Nanobody variants against a liver fatty acid binding protein

A phenylalanine on a helix, with an isoleucine beside it and charged residues close by, was the most distinctive residue of the site considered here. It belonged to the target, liver fatty acid binding protein from Plakobranchidae, against which a series of nanobody (VHH) variants was ranked. All structures and binding effects described here were computed, and none was measured.

Target sequence: MNPAFFGTWKLDKSRSTGKEAFAKAMGVPDEKFAIFDKLELTVTIAPEGSDYKYGFEFAGGPTTQSTSYIVTIGKPIEVTALDGSKAELVLNVEGDTVKESYTTDRGNWTTTRTVSGNEMTLVSVAGDAKLTQVLVKA

Starting nanobody: QWQLVESGGGLVQAGGSLRLSCTASGFTLSKYLNGWYRQTAGNEREWVAFIIIKGAIVYADSVKGRFTISRDNAKNTVYLQMNSLKPEDTAVYYCAAEKLQDTDWDHWGQGTPVTVSS

Modelled complex:
């Protein structure tokens, strides 16, 4: 993995595009979408021997919850969504790009990560829906 | 057979406090998104406060700093502590236990009325 991915990254929600359409493609009702729009997300990516540690921190005001995973390139792992639902993640590296494939009982999507300077761009695709997000290095 | 039962609503003067409770039976609250909604006459229901399944808490801007959501897993109960109440907080308050996808599994309480007099 390109070392430019390592660090702590905070979601800049003001620069996201396609959130509503992507949520609809994933079967998220409009009334629930507003709940997720309030969350602050921080992602930490670090080397862990020959593997990588992905840390996720979700904050909604004064409270913060964190989870982390040890990720081996090409090896399926189980991850837990905010609602307790399970997904299978396979992470691959293609040059300077990280590609993540998520498989669930209710829908699948892919996320492609790229880094330029202090910004990480995430492009998530589910069917015809495309979500673009920007994380800024903390 | 599942149930969500709210209690604690009523009439209170502006500046006062109320504590709402919502107890689940027949299912485990901590396996769901847990939260409170409210609805005023003639308006759509709006969310107020939520506990995400990993324990992150979110508040609507209109209640931030005044309301506190909490959960007691041993009692299978979610609470809403409402402080510094305003007349605009007057509504029917609903407890919900939700999944992100597949709304067929969502659980709703019957609602508890809250009236804040000026």
């Amino acid at each position: 993995m390109n070392p430019a991915f390592f660090g702590t990254w905070k979601l800049d929600k003001s620069r996201s595009t396609g959130k509503e359409a992507f949520a609809k493609a994933m079967g998220v009702p409009d009334e629930k979408f507003a709940i997720f729009d309030k969350l602050e997300l921080t992602v930490t990516i670090a080397p862990e021997g020959s593997d990588y540690k992905y840390g996720f921190e979700f904050a909604g005001g004064p409270t913060t919850q964190s989870t982390s995973y040890i990720v081996t390139i090409g090896k399926p792992i189980e991850v837990t969504a905010l609602d307790g639902s399970k997904a299978e993640l396979v992470l691959n590296v293609e040059g300077d790009t990280v590609k993540e494939s998520y498989t669930t009982d209710r829908g699948n999507w892919t996320t492609t990560r790229t880094v330029s300077g202090n910004e990480m761009t995430l492009v998530s695709v589910a069917g015809d829906a495309k979500l673009t997000q920007v994380l800024v290095k903390a | 057979q599942w149930q969500l039962v709210e209690s604690g609503g009523g009439l209170v003067q502006a500046g006062g406090s109320l504590r709402l409770s919502c107890t689940a039976s027949g299912f485990t609250l901590s396996k769901y998104l847990n939260g409170w909604y409210r609805q005023t006459a003639g308006n759509e229901r709006e969310w107020v406060a939520f506990i995400i399944i990993k324990g992150a808490i979110v508040y609507a801007d209109s209640v931030k700093g005044r309301f506190t959501i909490s959960r007691d897993n041993a009692k299978n109960t979610v609470y809403l502590q409402m402080n510094s109440l305003k007349p605009e907080d007057t509504a029917v308050y609903y407890c919900a236990a939700e999944k992100l996808q597949d709304t067929d599994w969502d659980h709703w309480g019957q609602g508890t009325p809250v009236t804040v007099s000026s």

Residues were numbered sequentially along each chain, without an antibody numbering scheme. Each step made one or two edits to the template, meaning the best binder so far, and was compared with it. The first template was the starting nanobody, which could not be placed reliably on the target.

Step 1 changed K to D at position 99, in the binder's CDR3 loop, reversing the charge of a residue whose partners were unknown. The variant was a poorer predicted binder and was set aside. Its placement was also uncertain, so no contact explained the result.

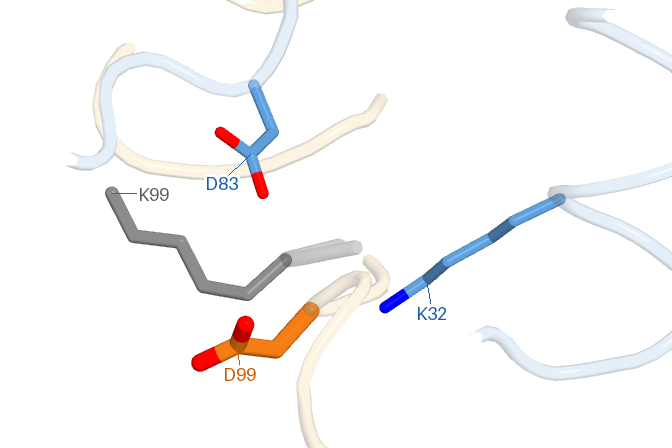
K to D at position 99 is shown with target K32 and D83, with the old side chain gray, the new one orange and target residues blue. The close-ups each come from a single predicted structure, whose polar contacts are dashed; the description keeps to bonds found in a majority of the models.

Step 2 changed I to D at position 52, in CDR2, where the isoleucine had no assignable contacts. Predicted binding was reduced. The variant found no dependable position either, and a cost for replacing a hydrophobic side chain with a charged one could only be surmised.

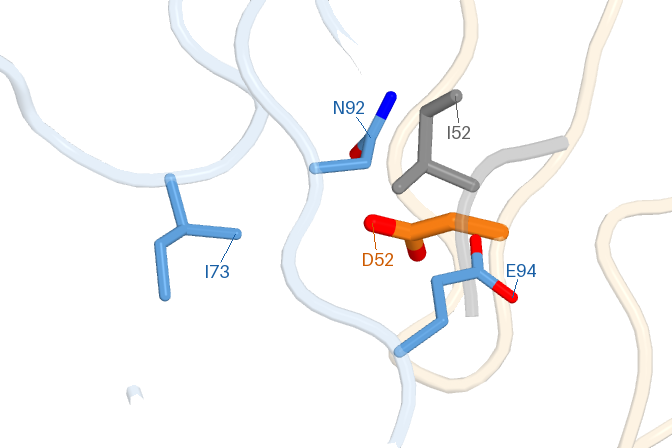
I to D at position 52 is shown in an overlay with target I73, N92 and E94.

Step 3 changed L to A at position 100, in CDR3, trimming a leucine of undetermined contacts to a methyl group. The edit was disfavored by the calculation. The lost hydrophobic surface may have mattered, but the modelled complex remained too doubtful to show this.

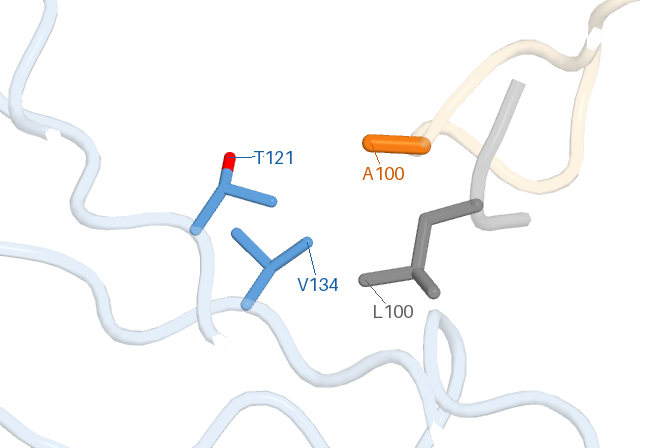
L to A at position 100 is shown in an overlay with target T121 and V134.

Step 4 changed F to I at position 50, in CDR2, exchanging an aromatic ring with no known partner for a smaller, branched side chain. This was predicted to be damaging. With neither version reliably placed, the structures offered no reason.

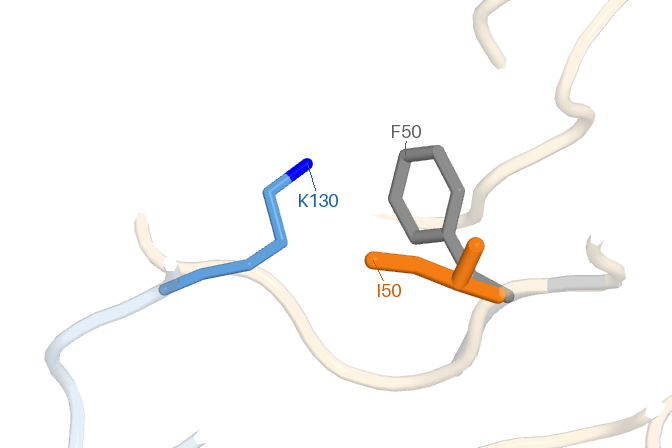
F to I at position 50 is shown in an overlay with target K130.

Step 5 changed I to L at position 52, where the isoleucine's contacts were still undefined. The variant was a poorer predicted binder, and the starting nanobody remained the template. These side chains are isomers, so shape may have counted here, although the binding geometry was again unresolved.

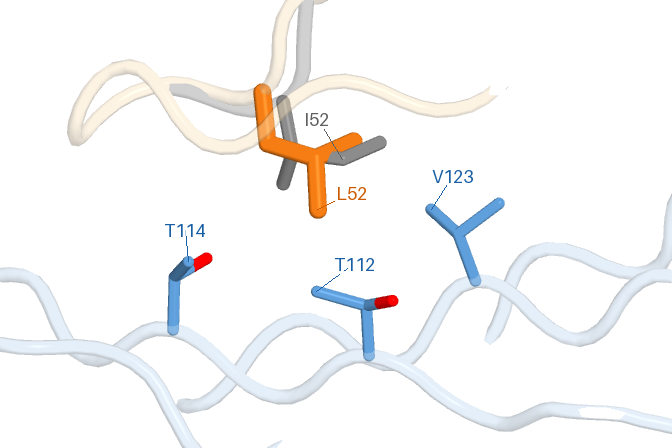
I to L at position 52 is shown in an overlay with target T112, T114 and V123.

Step 6 changed G to T at position 55, in CDR2, adding a side chain where the glycine had no established contacts. Predicted binding was improved, and the variant became the template. The binder now took a defined position, with T55 hydrogen bonded to the backbone of target T64, in a strand. Threonine offers a hydroxyl and allows less backbone freedom than glycine, and either property may have helped settle the loop against that strand.

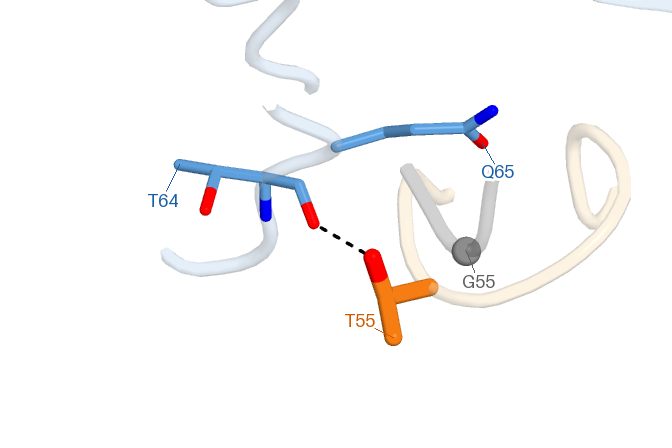
G to T at position 55 is shown with target T64 and Q65.

Step 7 changed T to Y at position 103, in CDR3. The threonine had only grazed target P29 and K32. The edit was strongly disfavored by the calculation, and the binder no longer had a trustworthy placement. A plausible reading was that the large ring could not be accommodated where the target's loop ran into a helix.

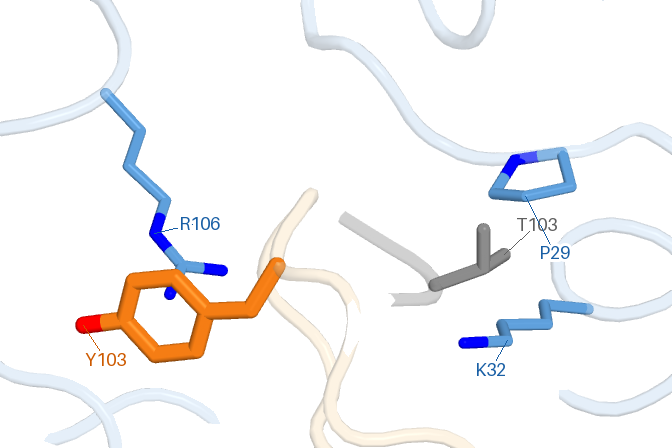
T to Y at position 103 is shown in an overlay with target P29, K32 and R106.

Step 8 changed K to W at position 99. In this template, the lysine's backbone had made a hydrogen bond to target K32. Predicted binding was greatly reduced, and no new contacts could be assigned. Tryptophan has the same backbone groups, so that bond alone did not explain the result. Together with the aspartate of step 1, it suggested that the lysine's positive charge or slender, flexible shape mattered.

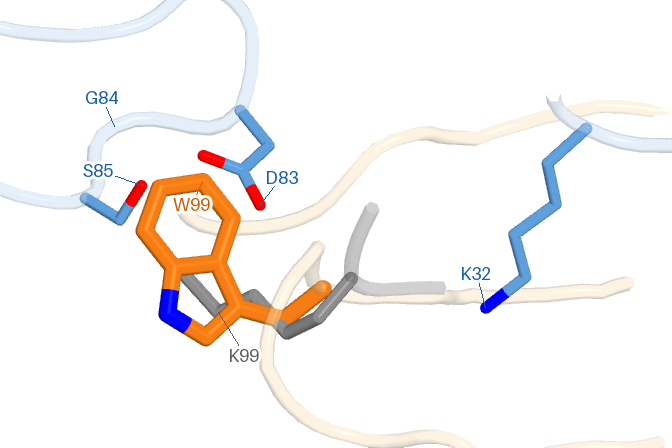
K to W at position 99 is shown in an overlay with target K32, D83, G84 and S85.

Step 9 changed T to P at position 103, again replacing the threonine that lay lightly against target P29 and K32. The edit was predicted to be advantageous and was carried forward. The proline packed against target P29, while the neighboring binder residue D102 gained packing and a salt bridge with target R106. Proline restricts the backbone, so it may have held CDR3 in a shape that presented the aspartate to the arginine, without the bulk of tyrosine.

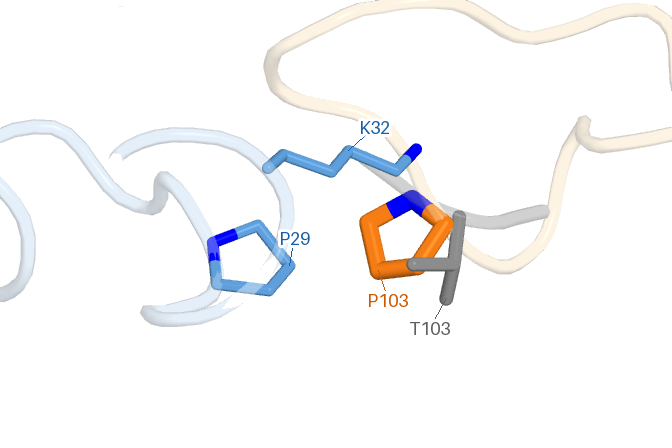
T to P at position 103 is shown with target P29 and K32.

Step 10 changed D to I at position 102, whose aspartate had rested against target R106 and paired with its charge. The variant was a much poorer predicted binder. It could not be positioned with confidence, probably in part because a hydrocarbon side chain cannot replace a carboxylate as the partner of an arginine.

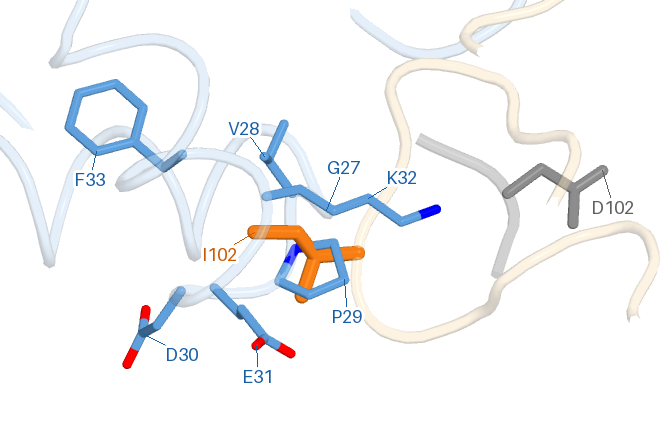
D to I at position 102 is shown in an overlay with target residues G27 through F33.

Step 11 changed T to L at position 55, where the threonine had hydrogen bonded to the backbone of target T64. Predicted binding was reduced, and threonine stayed. The leucine used its own backbone to bond to target T63, while binder K54 lost its backbone hydrogen bond to target Q65. A larger side chain lacking a hydroxyl seemed to shift the loop into a less favorable fit along the strand.

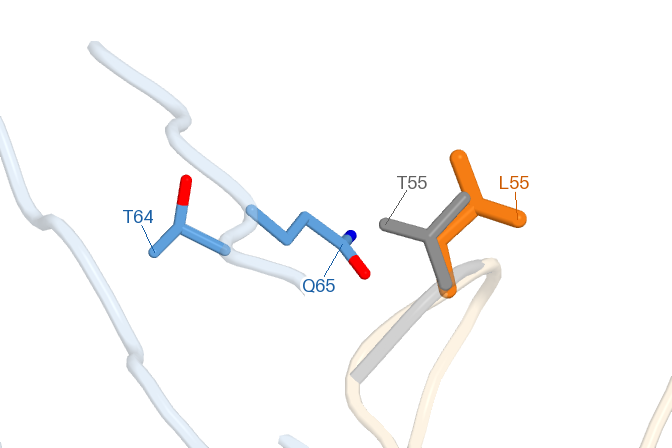
T to L at position 55 is shown with target T64 and Q65.

Step 12 combined T to S at position 55 with A to K at position 56. The threonine had bonded to the backbone of target T64, and the alanine had made glancing contact with target L39, F58, T63 and Q65. The pair was predicted to be severely damaging and left the binding geometry unclear. Serine retains a hydroxyl, which made a long, charged lysine in a partly hydrophobic space a plausible cause, but neither edit was tested alone.

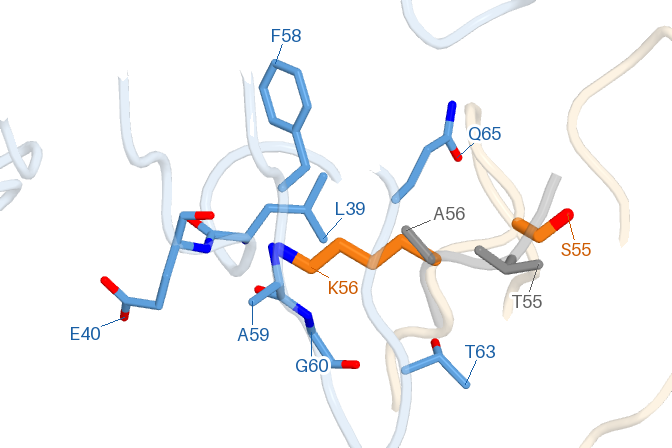
T to S at position 55 and A to K at position 56 are shown in an overlay with target residues including L39, F58, T63 and Q65.

Step 13 changed I to R at position 53, in CDR2. The isoleucine had packed against L82 and D83 in a target loop. The variant was strongly disfavored by the calculation and had no reliable placement. Although a nearby aspartate might seem to invite an arginine, the result suggested that compact hydrophobic packing against this loop was worth more than a possible charge pair.

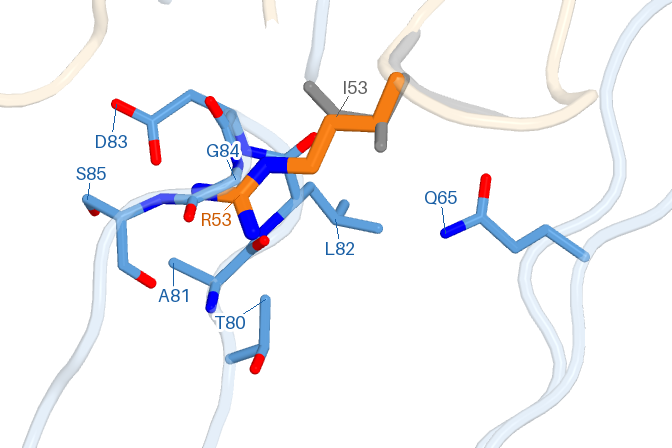
I to R at position 53 is shown in an overlay with target Q65 and T80 through S85.

Step 14 combined K to H at position 54 with A to E at position 56. The lysine had lain against target Q65 and bonded to it through its own backbone, while the alanine had brushed target L39, F58, T63 and Q65. Predicted binding was sharply reduced, and the new contacts could not be determined. As in step 12, a larger, charged residue at position 56 may have crowded the interface, but the accompanying edit could also have been responsible.

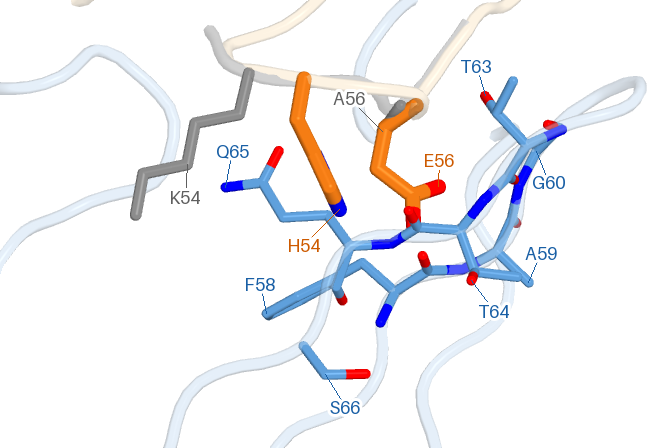
K to H at position 54 and A to E at position 56 are shown in an overlay with target F58 through G60 and T63 through S66.

Step 15 changed I to F at position 52. In this template, the isoleucine had packed against target F36, L39 and L82. The variant was a much better predicted binder and became the template. The phenylalanine sat against target F36 and L39. Nearby, binder K54 gained a hydrogen bond to the backbone of target S66, and binder A56 gained packing and a backbone hydrogen bond with target Q65.

The ring probably filled the hydrophobic patch more fully and seated CDR2 better along the strand. That reading was consistent with the earlier aspartate and leucine, neither of which added hydrophobic bulk, although both had been tried on the starting nanobody.

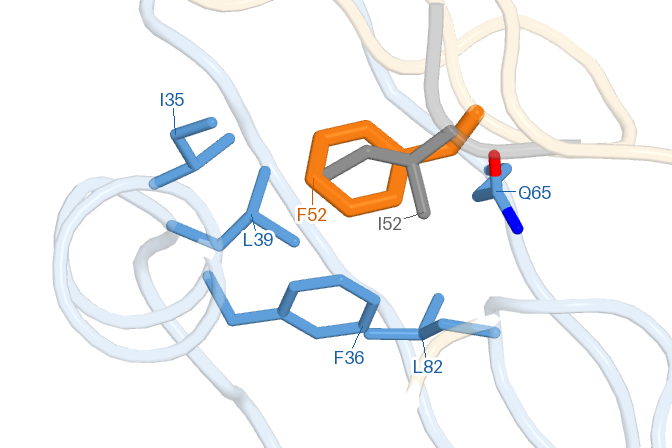
I to F at position 52 is shown with target I35, F36, L39, Q65 and L82.

Step 16 combined I to A at position 57, in CDR2, with E to G at position 98, in CDR3. The isoleucine had packed against target T63 and bonded to it through its own backbone. The glutamate had lain against target K32 and formed a salt bridge with it. The pair was favored by the calculation, and both edits entered the template.

Binder A57 kept the backbone bond, whereas G98 had no lasting contact with the target. Binder Y37, in the framework, gained packing and a hydrogen bond with target E31, and binder A56 came to rest against target T64. In exchange, binder L33 lost its packing with target F36, binder P103 its packing with target P29, and binder D106 its salt bridge with target K32. The smaller residues may have let the interface resettle, but the contacts did not clearly explain the net gain, and neither edit could be credited separately.

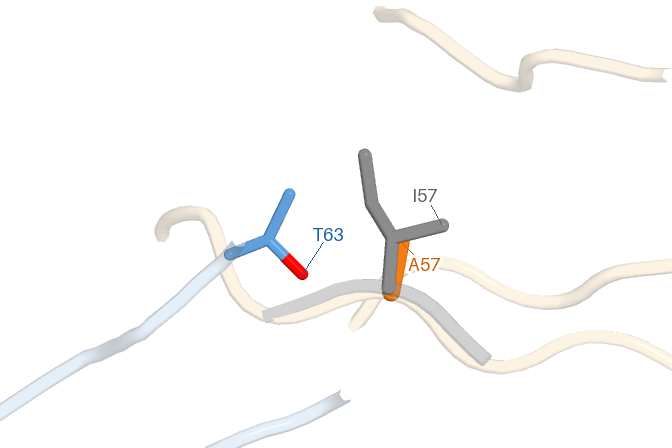
I to A at position 57 is shown with target T63.

Step 17 changed D to Y at position 102. The aspartate had formed a salt bridge with target R106, and its backbone had hydrogen bonded to target K32. The edit was predicted to be highly damaging and was not kept. The tyrosine leaned on target K32 instead, while binder K99 lost its hydrogen bond to the backbone of target D83 and binder Q101 lost its backbone bond to target R106. Taken with the isoleucine of step 10, this suggested that the charge pair helped hold much of CDR3 in place.

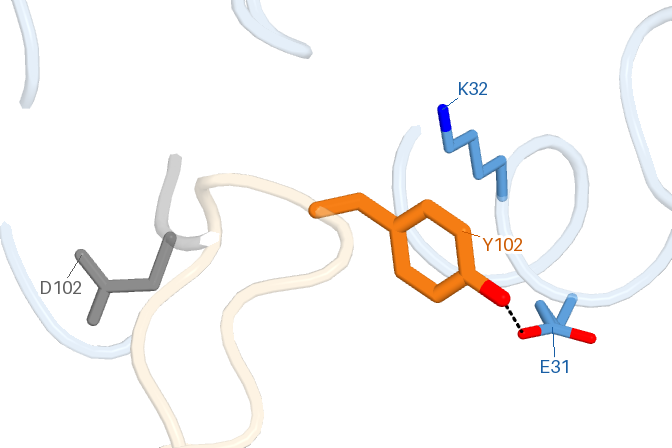
D to Y at position 102 is shown in an overlay with target E31 and K32.

The best design overall was the template from step 16, a far better predicted binder than the start, with a confidently modelled interface. It carried I to F at position 52, G to T at position 55, I to A at position 57, E to G at position 98 and T to P at position 103.

Final nanobody: QWQLVESGGGLVQAGGSLRLSCTASGFTLSKYLNGWYRQTAGNEREWVAFIFIKTAAVYADSVKGRFTISRDNAKNTVYLQMNSLKPEDTAVYYCAAGKLQDPDWDHWGQGTPVTVSS

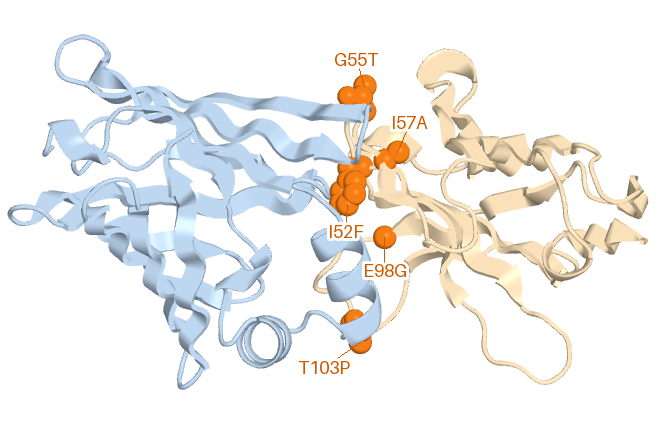
The whole final complex is shown with the target pale blue, the binder pale orange and the side chains that differ from the start as orange spheres.

The predictions favored a binder whose CDR2 joined hydrophobic packing to hydrogen bonding along a strand. That meant an aromatic ring at position 52, which met target F36, L39 and L82 in the final model, and isoleucine at 53 against target L82 through G84. Binder positions 54 to 57 bonded to target T63 through S66, with threonine preferred at 55 and a small residue probably safest at 56. Binder F50 and L100 covered hydrophobic residues of the target helix, I35 and F36 respectively. Framework residues Y37, W47 and D61 also met that helix, though they were never varied.

In CDR3, the predictions favored lysine at 99 beside target D83, aspartate at 102 paired with target R106, and proline at 103, with the loop's backbone bonding to target K32. Glycine at 98 and alanine at 57 were supported only as a pair. The calculations argued against aspartate at 52, arginine at 53, leucine at 55, smaller side chains at 50 or 100, bulky aromatic rings at 99 or 103, and giving up the negative charge at 102.